The target is nitrite reductase from Pseudomonadota.

Target sequence: MEWLALGSIEEIPALGGRYVDTPQGQIAILRNENDEIFAVSNRCPHRGGPLSEGFVSGKIVFCPLHNWQIDLEKGEAMAPDHGCVKTFPVKIEDQQVWLGLVGVTP

Starting nanobody, numbered sequentially: AVQLQASGGGFVQPGGSLRLSCAASGFTSDYGAMNWFRQAPGKEREFVSEIGGLGGNTYYADSVKGRFTISRDNSKNTVYLQMNSLRAEDTATYYCAKLPLFRIRGGEPKYWGQGTQVTVSS

The two are predicted to dock like this:
Amino acid sequence: MEWLALGSIEEIPALGGRYVDTPQGQIAILRNENDEIFAVSNRCPHRGGPLSEGFVSGKIVFCPLHNWQIDLEKGEAMAPDHGCVKTFPVKIEDQQVWLGLVGVTP
Amino acid sequence: AVQLQASGGGFVQPGGSLRLSCAASGFTSDYGAMNWFRQAPGKEREFVSEIGGLGGNTYYADSVKGRFTISRDNSKNTVYLQMNSLRAEDTATYYCAKLPLFRIRGGEPKYWGQGTQVTVSS
């Protein structure tokens, strides 16, 4: 697995996120109240709303378009909604955020 | 420190072509979007083109669509703007710029290069 150094956790707002452009498209990098970091495709399963603009609490992001709740660990919309988002490996080492781009080839 | 070096400007007659280059150094990642902007004397700086990460999506201002092509050579850490069918109104200083890796929608470029002058005149 190729790990991509993204930058300091301080560049990501708590209870929210940013997106990064990668060969696999836009990926939302989300930060909750406990400084846990999650990486998911930056596209809500409903109408493609940018999850990087959503509110993040615990292990959930709220889609900015229609407030769908997306489970960041499972990569799934929560009932009564449905749909999936791709999740990506992410880790923090010494406040550095690392993103795993699984199976990425040019 | 990140540096962007724009080059390739010059004098050209209407209908001619130029290729601008923007060489980047000091980057730790190839994943940031790159932009070209231009500014004519007495006018505000305007967007010309954007290319996303590793050969990602390209975007163009309506005024240049179909005439300009943005491209990226990641092995040389360089972005190009191929300008064809040049017109007098394309006369401007052209700037390359790089967006931050952690983006927000509508965010401004974080790093700017020195401009390169393009002059289109008979």

All structures and effects on binding described here are computational predictions, not measurements.

## Trial 1: L54S, F102R

With L54S in CDR2 and F102R in CDR3, the nanobody is predicted to bind far worse than the starting design. Originally, binder L54 touches target P23, while F102 fills a largely hydrophobic pocket formed by target L6, G7, E11, I12, R18, V20 and I29. The variant cannot be placed reliably. Burying a charge beside target R18 is a plausible cause, although serine also gives up nonpolar surface.

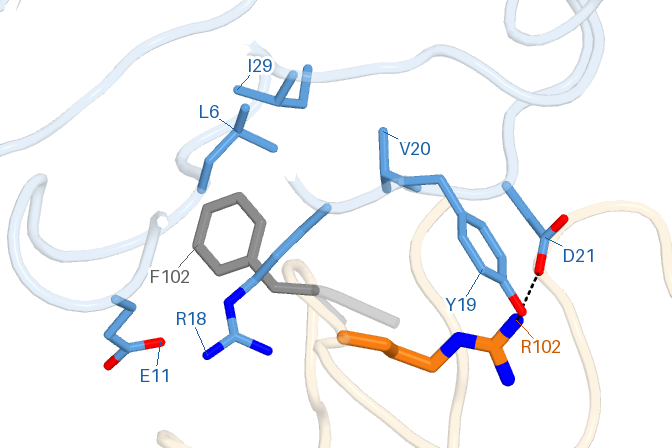
F102R among target L6, E11, R18, V20 and I29, with the old side chain gray, the new one orange and target residues blue. The close-ups each come from a single predicted structure, whose polar contacts are dashed; only those that persist from model to model count as bonds in the text.

## Trial 2: Y31L, R103I

Pairing Y31L in CDR1 with R103I in CDR3 makes predicted binding far worse. In the starting design, Y31 rests on target L4, and R103 lies against target Y19, hydrogen-bonds to it, including backbone to backbone, and forms a salt bridge with target D21. Isoleucine cannot supply that bridge, which may be one reason no dependable complex emerges.

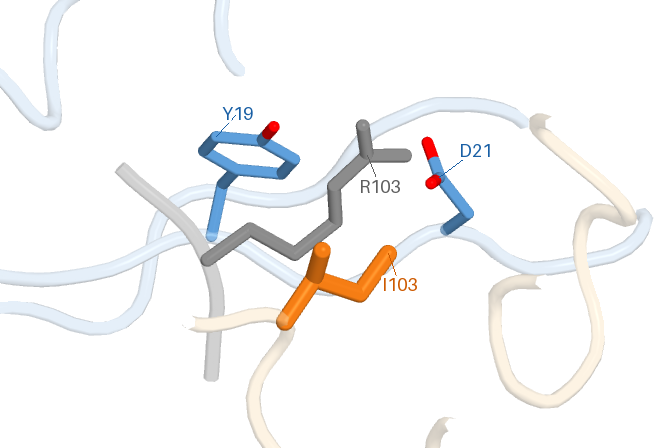
R103I beside target Y19 and D21.

## Trial 3: Y31F, F102I

The Y31F, F102I variant is predicted to bind worse than the starting design. Binder F31 keeps the contact with target L4, which binder L101 now also touches. I102, however, reaches only L6 and R18 of the target pocket, suggesting that a short, β-branched side chain fills it poorly.

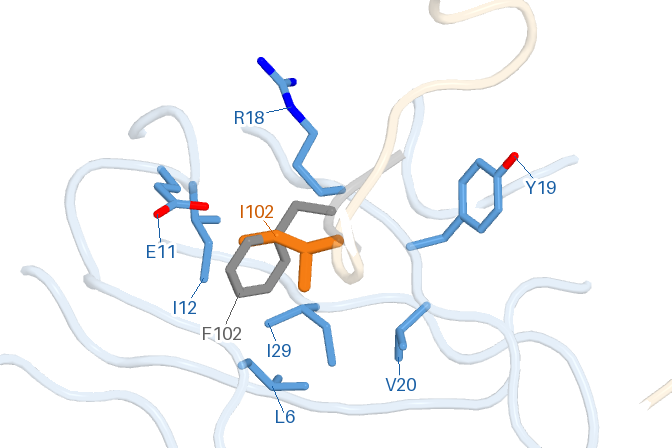
F102I with target L6, E11, I12, R18, V20 and I29.

## Trial 4: Y31L, G53L, F102Y

Together, Y31L, G53L and F102Y give far worse predicted binding, leaving the starting design as the running best. The variant's position on the target is uncertain. Binder G53 only grazes target D21, so leucine could crowd that acidic residue, while tyrosine at 102 would bring a hydroxyl into a mostly nonpolar pocket. Neither effect can be separated from losing the ring at 31.

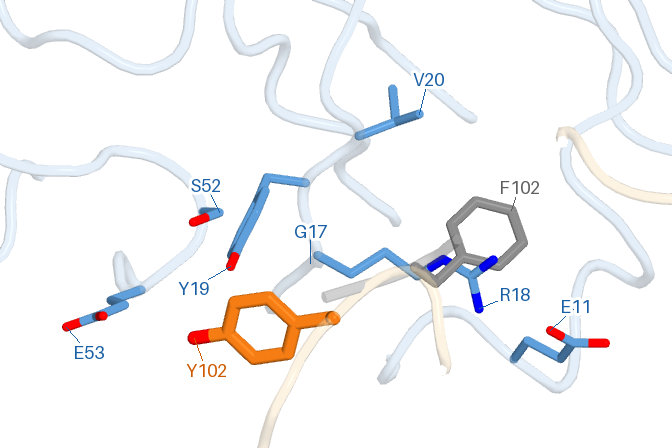
F102Y with target E11, R18, Y19, V20 and E53.

## Trial 5: L101I, F102M, I104V

A variant carrying L101I, F102M and I104V, all in CDR3, is predicted to bind better and becomes the running best. I101 adds target L4 to the existing contacts with L6 and V20. M102 retains target L6, G7, E11, I12 and R18 but not V20 or I29, and V104 stays on target R18. Flexible methionine seems to suit the pocket while isoleucine broadens the neighboring packing, though no single mutation can be credited.

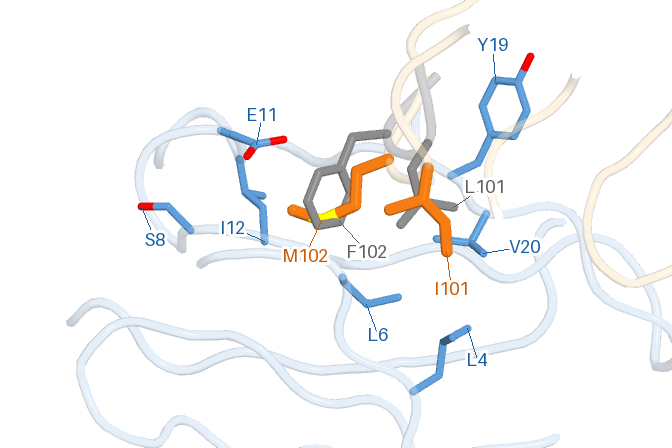
F102M and L101I near target L4, L6, E11, I12 and V20.

## Trial 6: I101L, M102L, R103S

Predicted binding worsens with I101L, M102L and R103S. Position 101 keeps its partners, but L102 loses target G7, E11 and I12 while gaining I29. S103 preserves the backbone hydrogen bond and packing with target Y19, but not the salt bridge to D21. These losses apparently outweigh a new contact between binder Y31 and target P23.

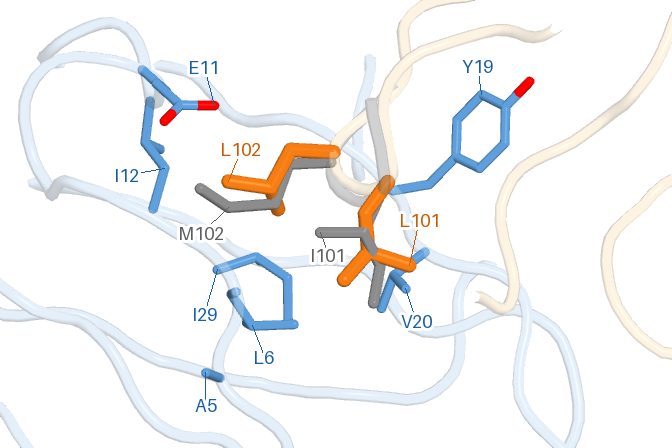
M102L and I101L near target L6, E11, I12, V20 and I29.

## Trial 7: P100H, V104W

With P100H and V104W in CDR3, the nanobody is predicted to bind better, and both mutations carry forward. Binder P100 has no consistent partner, whereas H100 lies against target E11. W104 keeps the contact with target R18, and binder R105 gains packing against target E53. Histidine is a reasonable polar neighbor for glutamate, and an indole offers arginine a broad aromatic face, so either could contribute.

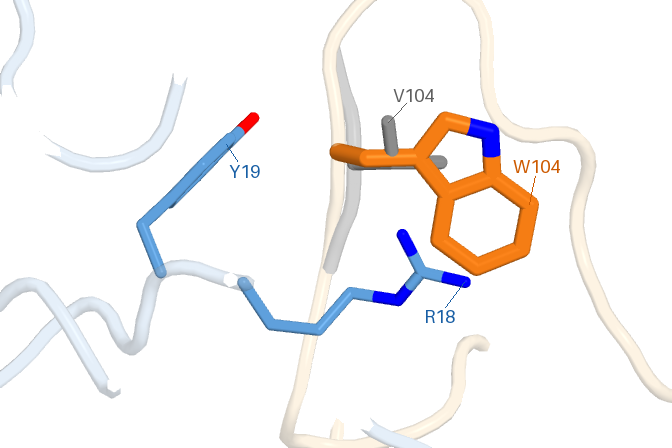
V104W beside target R18 and Y19.

## Trial 8: R103K, R105L

Introducing R103K and R105L yields a variant predicted to bind far worse than the running best. K103 maintains the interactions with target Y19 and D21. L105 still touches target E53 but cannot form arginine's salt bridge to it. That lost charge pair is the most visible explanation, although lysine may also be an imperfect substitute at 103.

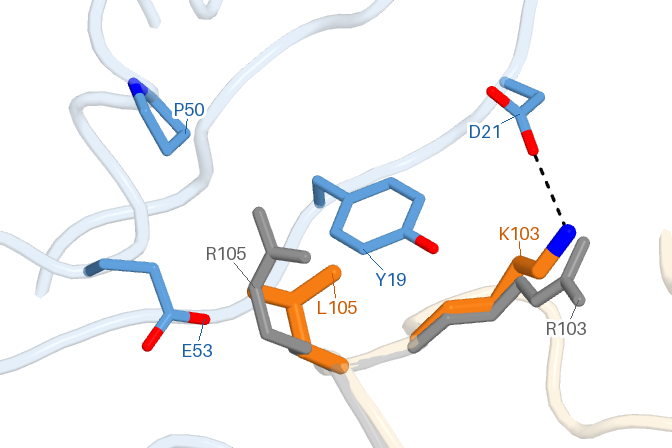
R103K and R105L with target Y19, D21, P50 and E53.

## Trial 9: Y31F, G55T

The combination of Y31F and G55T is predicted to bind better and becomes the running best. F31 sits on target L4 as tyrosine does. In CDR2, G55 only brushes target P23, whereas T55 settles against target D21 and T22. Binder E50 also no longer lies close to the like-charged target D21. Added packing and reduced repulsion could both help, but the two mutations are not tested separately.

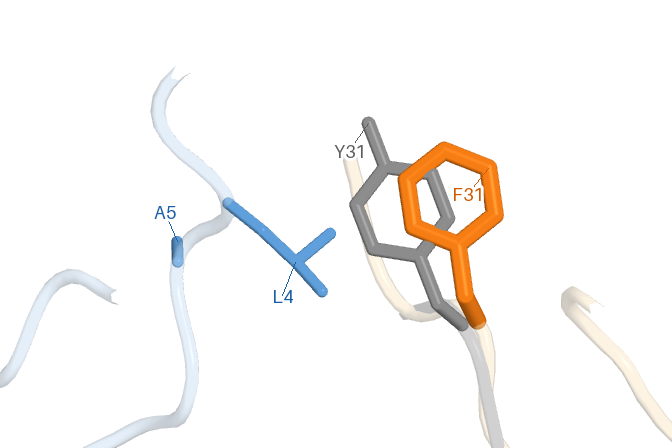
Y31F beside target L4 and A5.

## Trial 10: R103P, R105N

R103P with R105N leaves the nanobody predicted to bind far worse, with no trustworthy bound arrangement. The mutations remove the charges that pair with target D21 and E53. Proline also lacks an amide hydrogen and constrains the loop, which could disrupt the backbone pairing with target Y19.

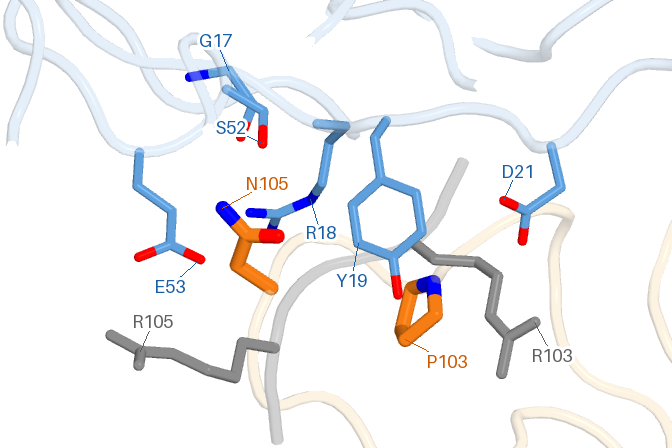
R105N and R103P, laid onto the running best's pose, with target R18, Y19, D21 and E53.

## Trial 11: G32S, I101L, W104L

After G32S, I101L and W104L, predicted binding is worse. Binder position 32 in CDR1 has no stable partner before or after, L101 still meets target L4, L6 and V20, and L104 still meets target R18. The contacts therefore do not explain the result; side-chain shape at 101 or the missing aromatic face at 104 may matter.

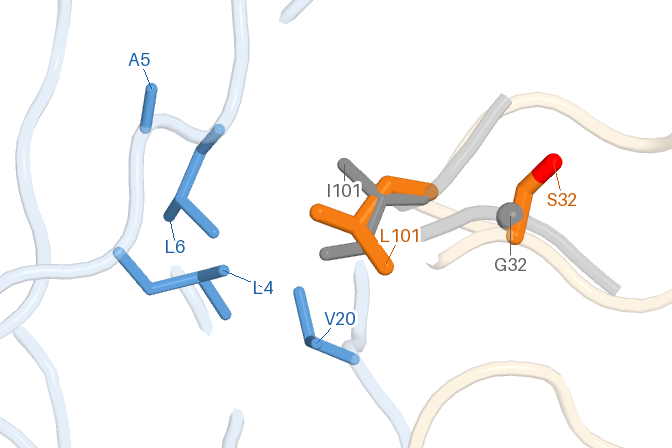
I101L and G32S with target L4, A5, L6 and V20.

## Trial 12: L54F, I101L, K110R

The L54F, I101L, K110R variant is predicted to bind far worse. F54 keeps leucine's contacts with target L4 and T22 and adds target P23, L101 and V104. The binder's own position 101 keeps its partners. In CDR3, K110 forms a salt bridge with target E11, but R110 makes no lasting contact. Losing that bridge may contribute, and the ring at 54 may touch more residues without fitting well.

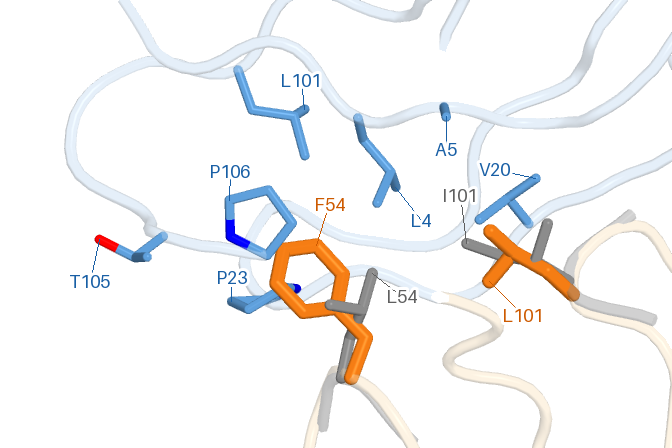
Binder L54F and I101L with target L4, V20, P23, L101, T105 and P106.

## Trial 13: L54D, I101V, R103Y

Combining L54D, I101V and R103Y results in far worse predicted binding and no reliable placement. Aspartate puts a charge where binder L54 meets target L4 and T22, valine offers less surface to target L4, L6 and V20, and tyrosine cannot form a salt bridge with target D21. Any of these could be responsible.

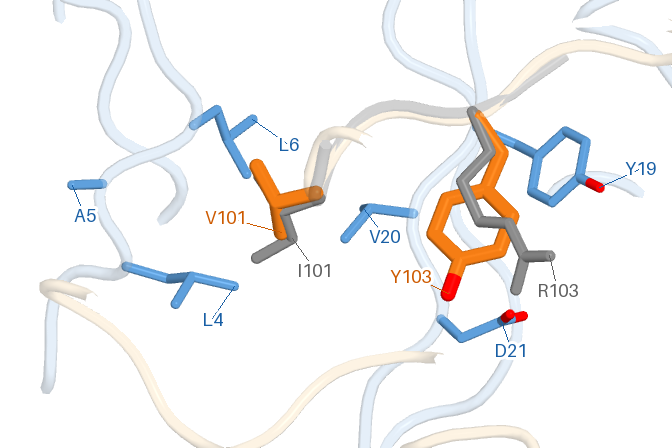
I101V and R103Y with target L4, L6, Y19, V20 and D21.

## Trial 14: T55L, I101F

With T55L and I101F, the nanobody is predicted to bind far worse, and its binding geometry is unresolved. Phenylalanine may be too bulky for the surface of target L4, L6 and V20 that I101 covers. Leucine at 55 also replaces a small polar group beside target D21 and T22 with a larger, nonpolar one.

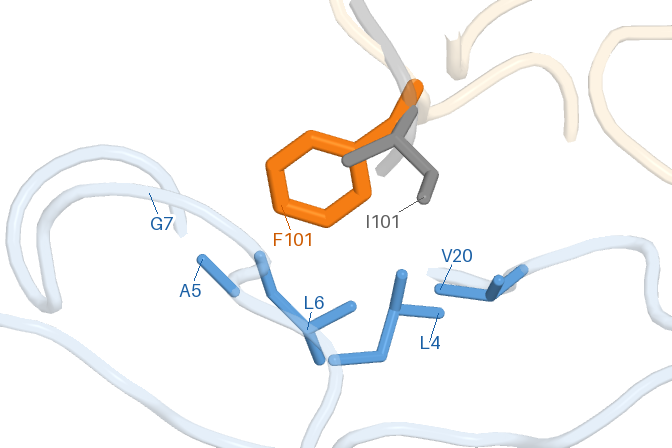
I101F, laid onto the running best's pose, near target L4, L6, G7 and V20.

## Trial 15: L54I, T55S, R103E

L54I, T55S and R103E together make predicted binding far worse. I54 keeps target L4 but loses T22, and binder F31 loses target L4. S55 hydrogen-bonds to target D21 and touches D21, T22 and P23. E103 retains its interactions with target Y19 and adds a hydrogen bond there, but the salt bridge to target D21 is gone. Charge reversal and thinner hydrophobic packing probably outweigh the new hydrogen bonds.

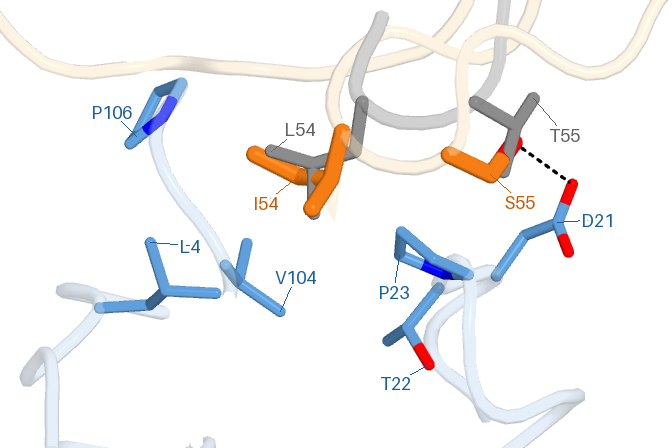
L54I and T55S near target L4, D21, T22 and P23.

## Trial 16: L54V, H100D, W104P

A variant with L54V, H100D and W104P is predicted to bind far worse. V54 reaches target L4 but no longer T22, and D100 places a negative charge near target E11, where histidine had packed. P104 still touches target R18, and binder M102 gains target I29. Repulsion at 100 and smaller side chains at 54 and 104 are all plausible costs.

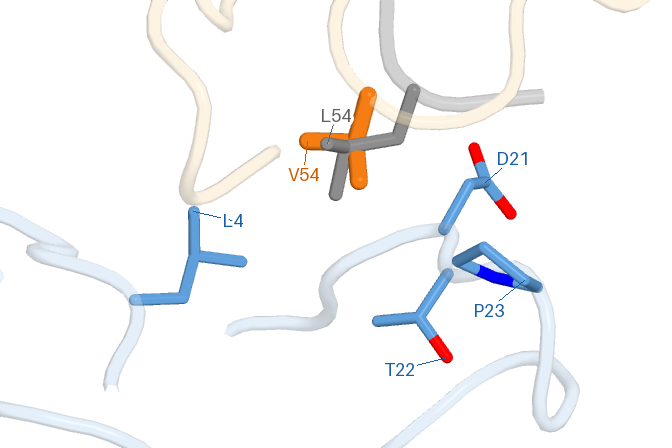
L54V beside target L4, D21, T22 and P23.

## Trial 17: H100R, R103L, R105Y

For H100R, R103L and R105Y, the prediction is far worse binding, without a credible bound structure. Arginine at 100 could in principle pair with target E11, but any such benefit appears unable to offset removing the charges that bridge to target D21 and E53.

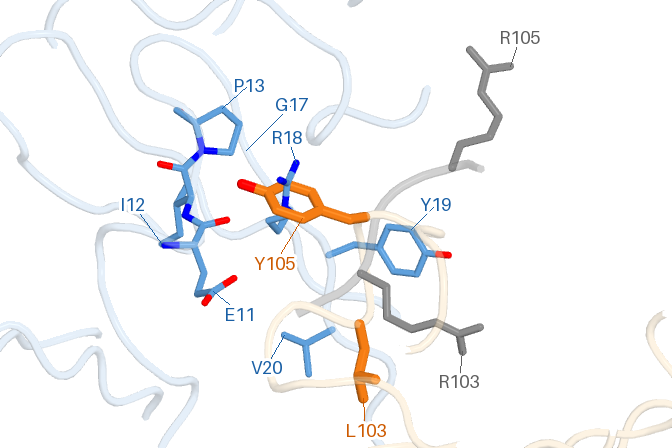
R105Y and R103L, laid onto the running best's pose, with target E11, I12, R18, Y19 and V20.

## Trial 18: R103K, K110S

The R103K, K110S variant is predicted to bind worse. K103 again preserves the interactions with target Y19 and D21. S110 loses the salt bridge to target E11, and binder M102 also loses contact with that residue. Weaker engagement of target E11 is a likely cause, though a cost from lysine at 103 cannot be excluded.

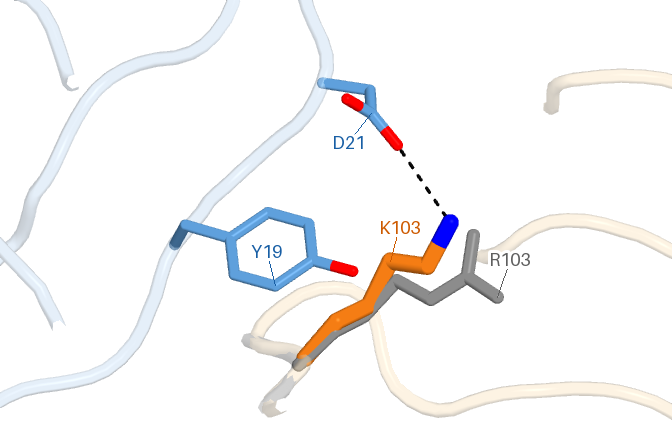
R103K beside target Y19 and D21.

## What the predictions favor

The best design overall is that of trial 9, which is predicted to bind far better than the starting design and has a confidently modelled interface. It differs from the start by Y31F, G55T, P100H, L101I, F102M and I104W.

Final sequence: AVQLQASGGGFVQPGGSLRLSCAASGFTSDFGAMNWFRQAPGKEREFVSEIGGLTGNTYYADSVKGRFTISRDNSKNTVYLQMNSLRAEDTATYYCAKLHIMRWRGGEPKYWGQGTQVTVSS

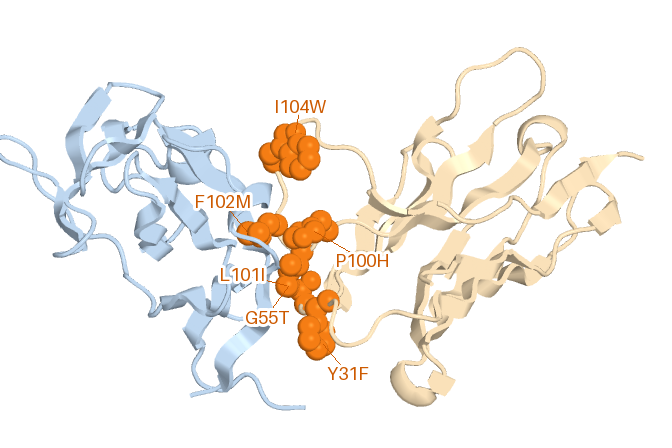
The final complex, with the target pale blue, the binder pale orange and side chains that differ from the start as orange spheres.

CDR3 carries most of the interface. Because every trial combines mutations, preferences at single positions remain inferences. The predictions favor a hydrophobic center, with isoleucine at binder 101 against target L4, L6 and V20, and methionine at 102 extending into the pocket between target L6, I12 and R18. Around it, they favor positive charges matched to the target's acidic residues: binder R103 to target D21, R105 to E53 and K110 to E11. The backbone at 103 pairs with target Y19, histidine at 100 rests on target E11, and tryptophan at 104 covers target R18. In the other loops, binder F31 and L54 provide nonpolar contact with target L4, and a small polar threonine at 55 fits against target D21 and T22.

The predictions disfavor removing those positive charges, placing acidic residues at binder 54, 100 or 103, or putting proline at 103 or 104. Variants with charged, hydroxyl-bearing or branched aliphatic side chains at 102, or aromatic rings at 54 or 101, also fare poorly. Matching shape and charge appears to matter more than simply touching more of the target.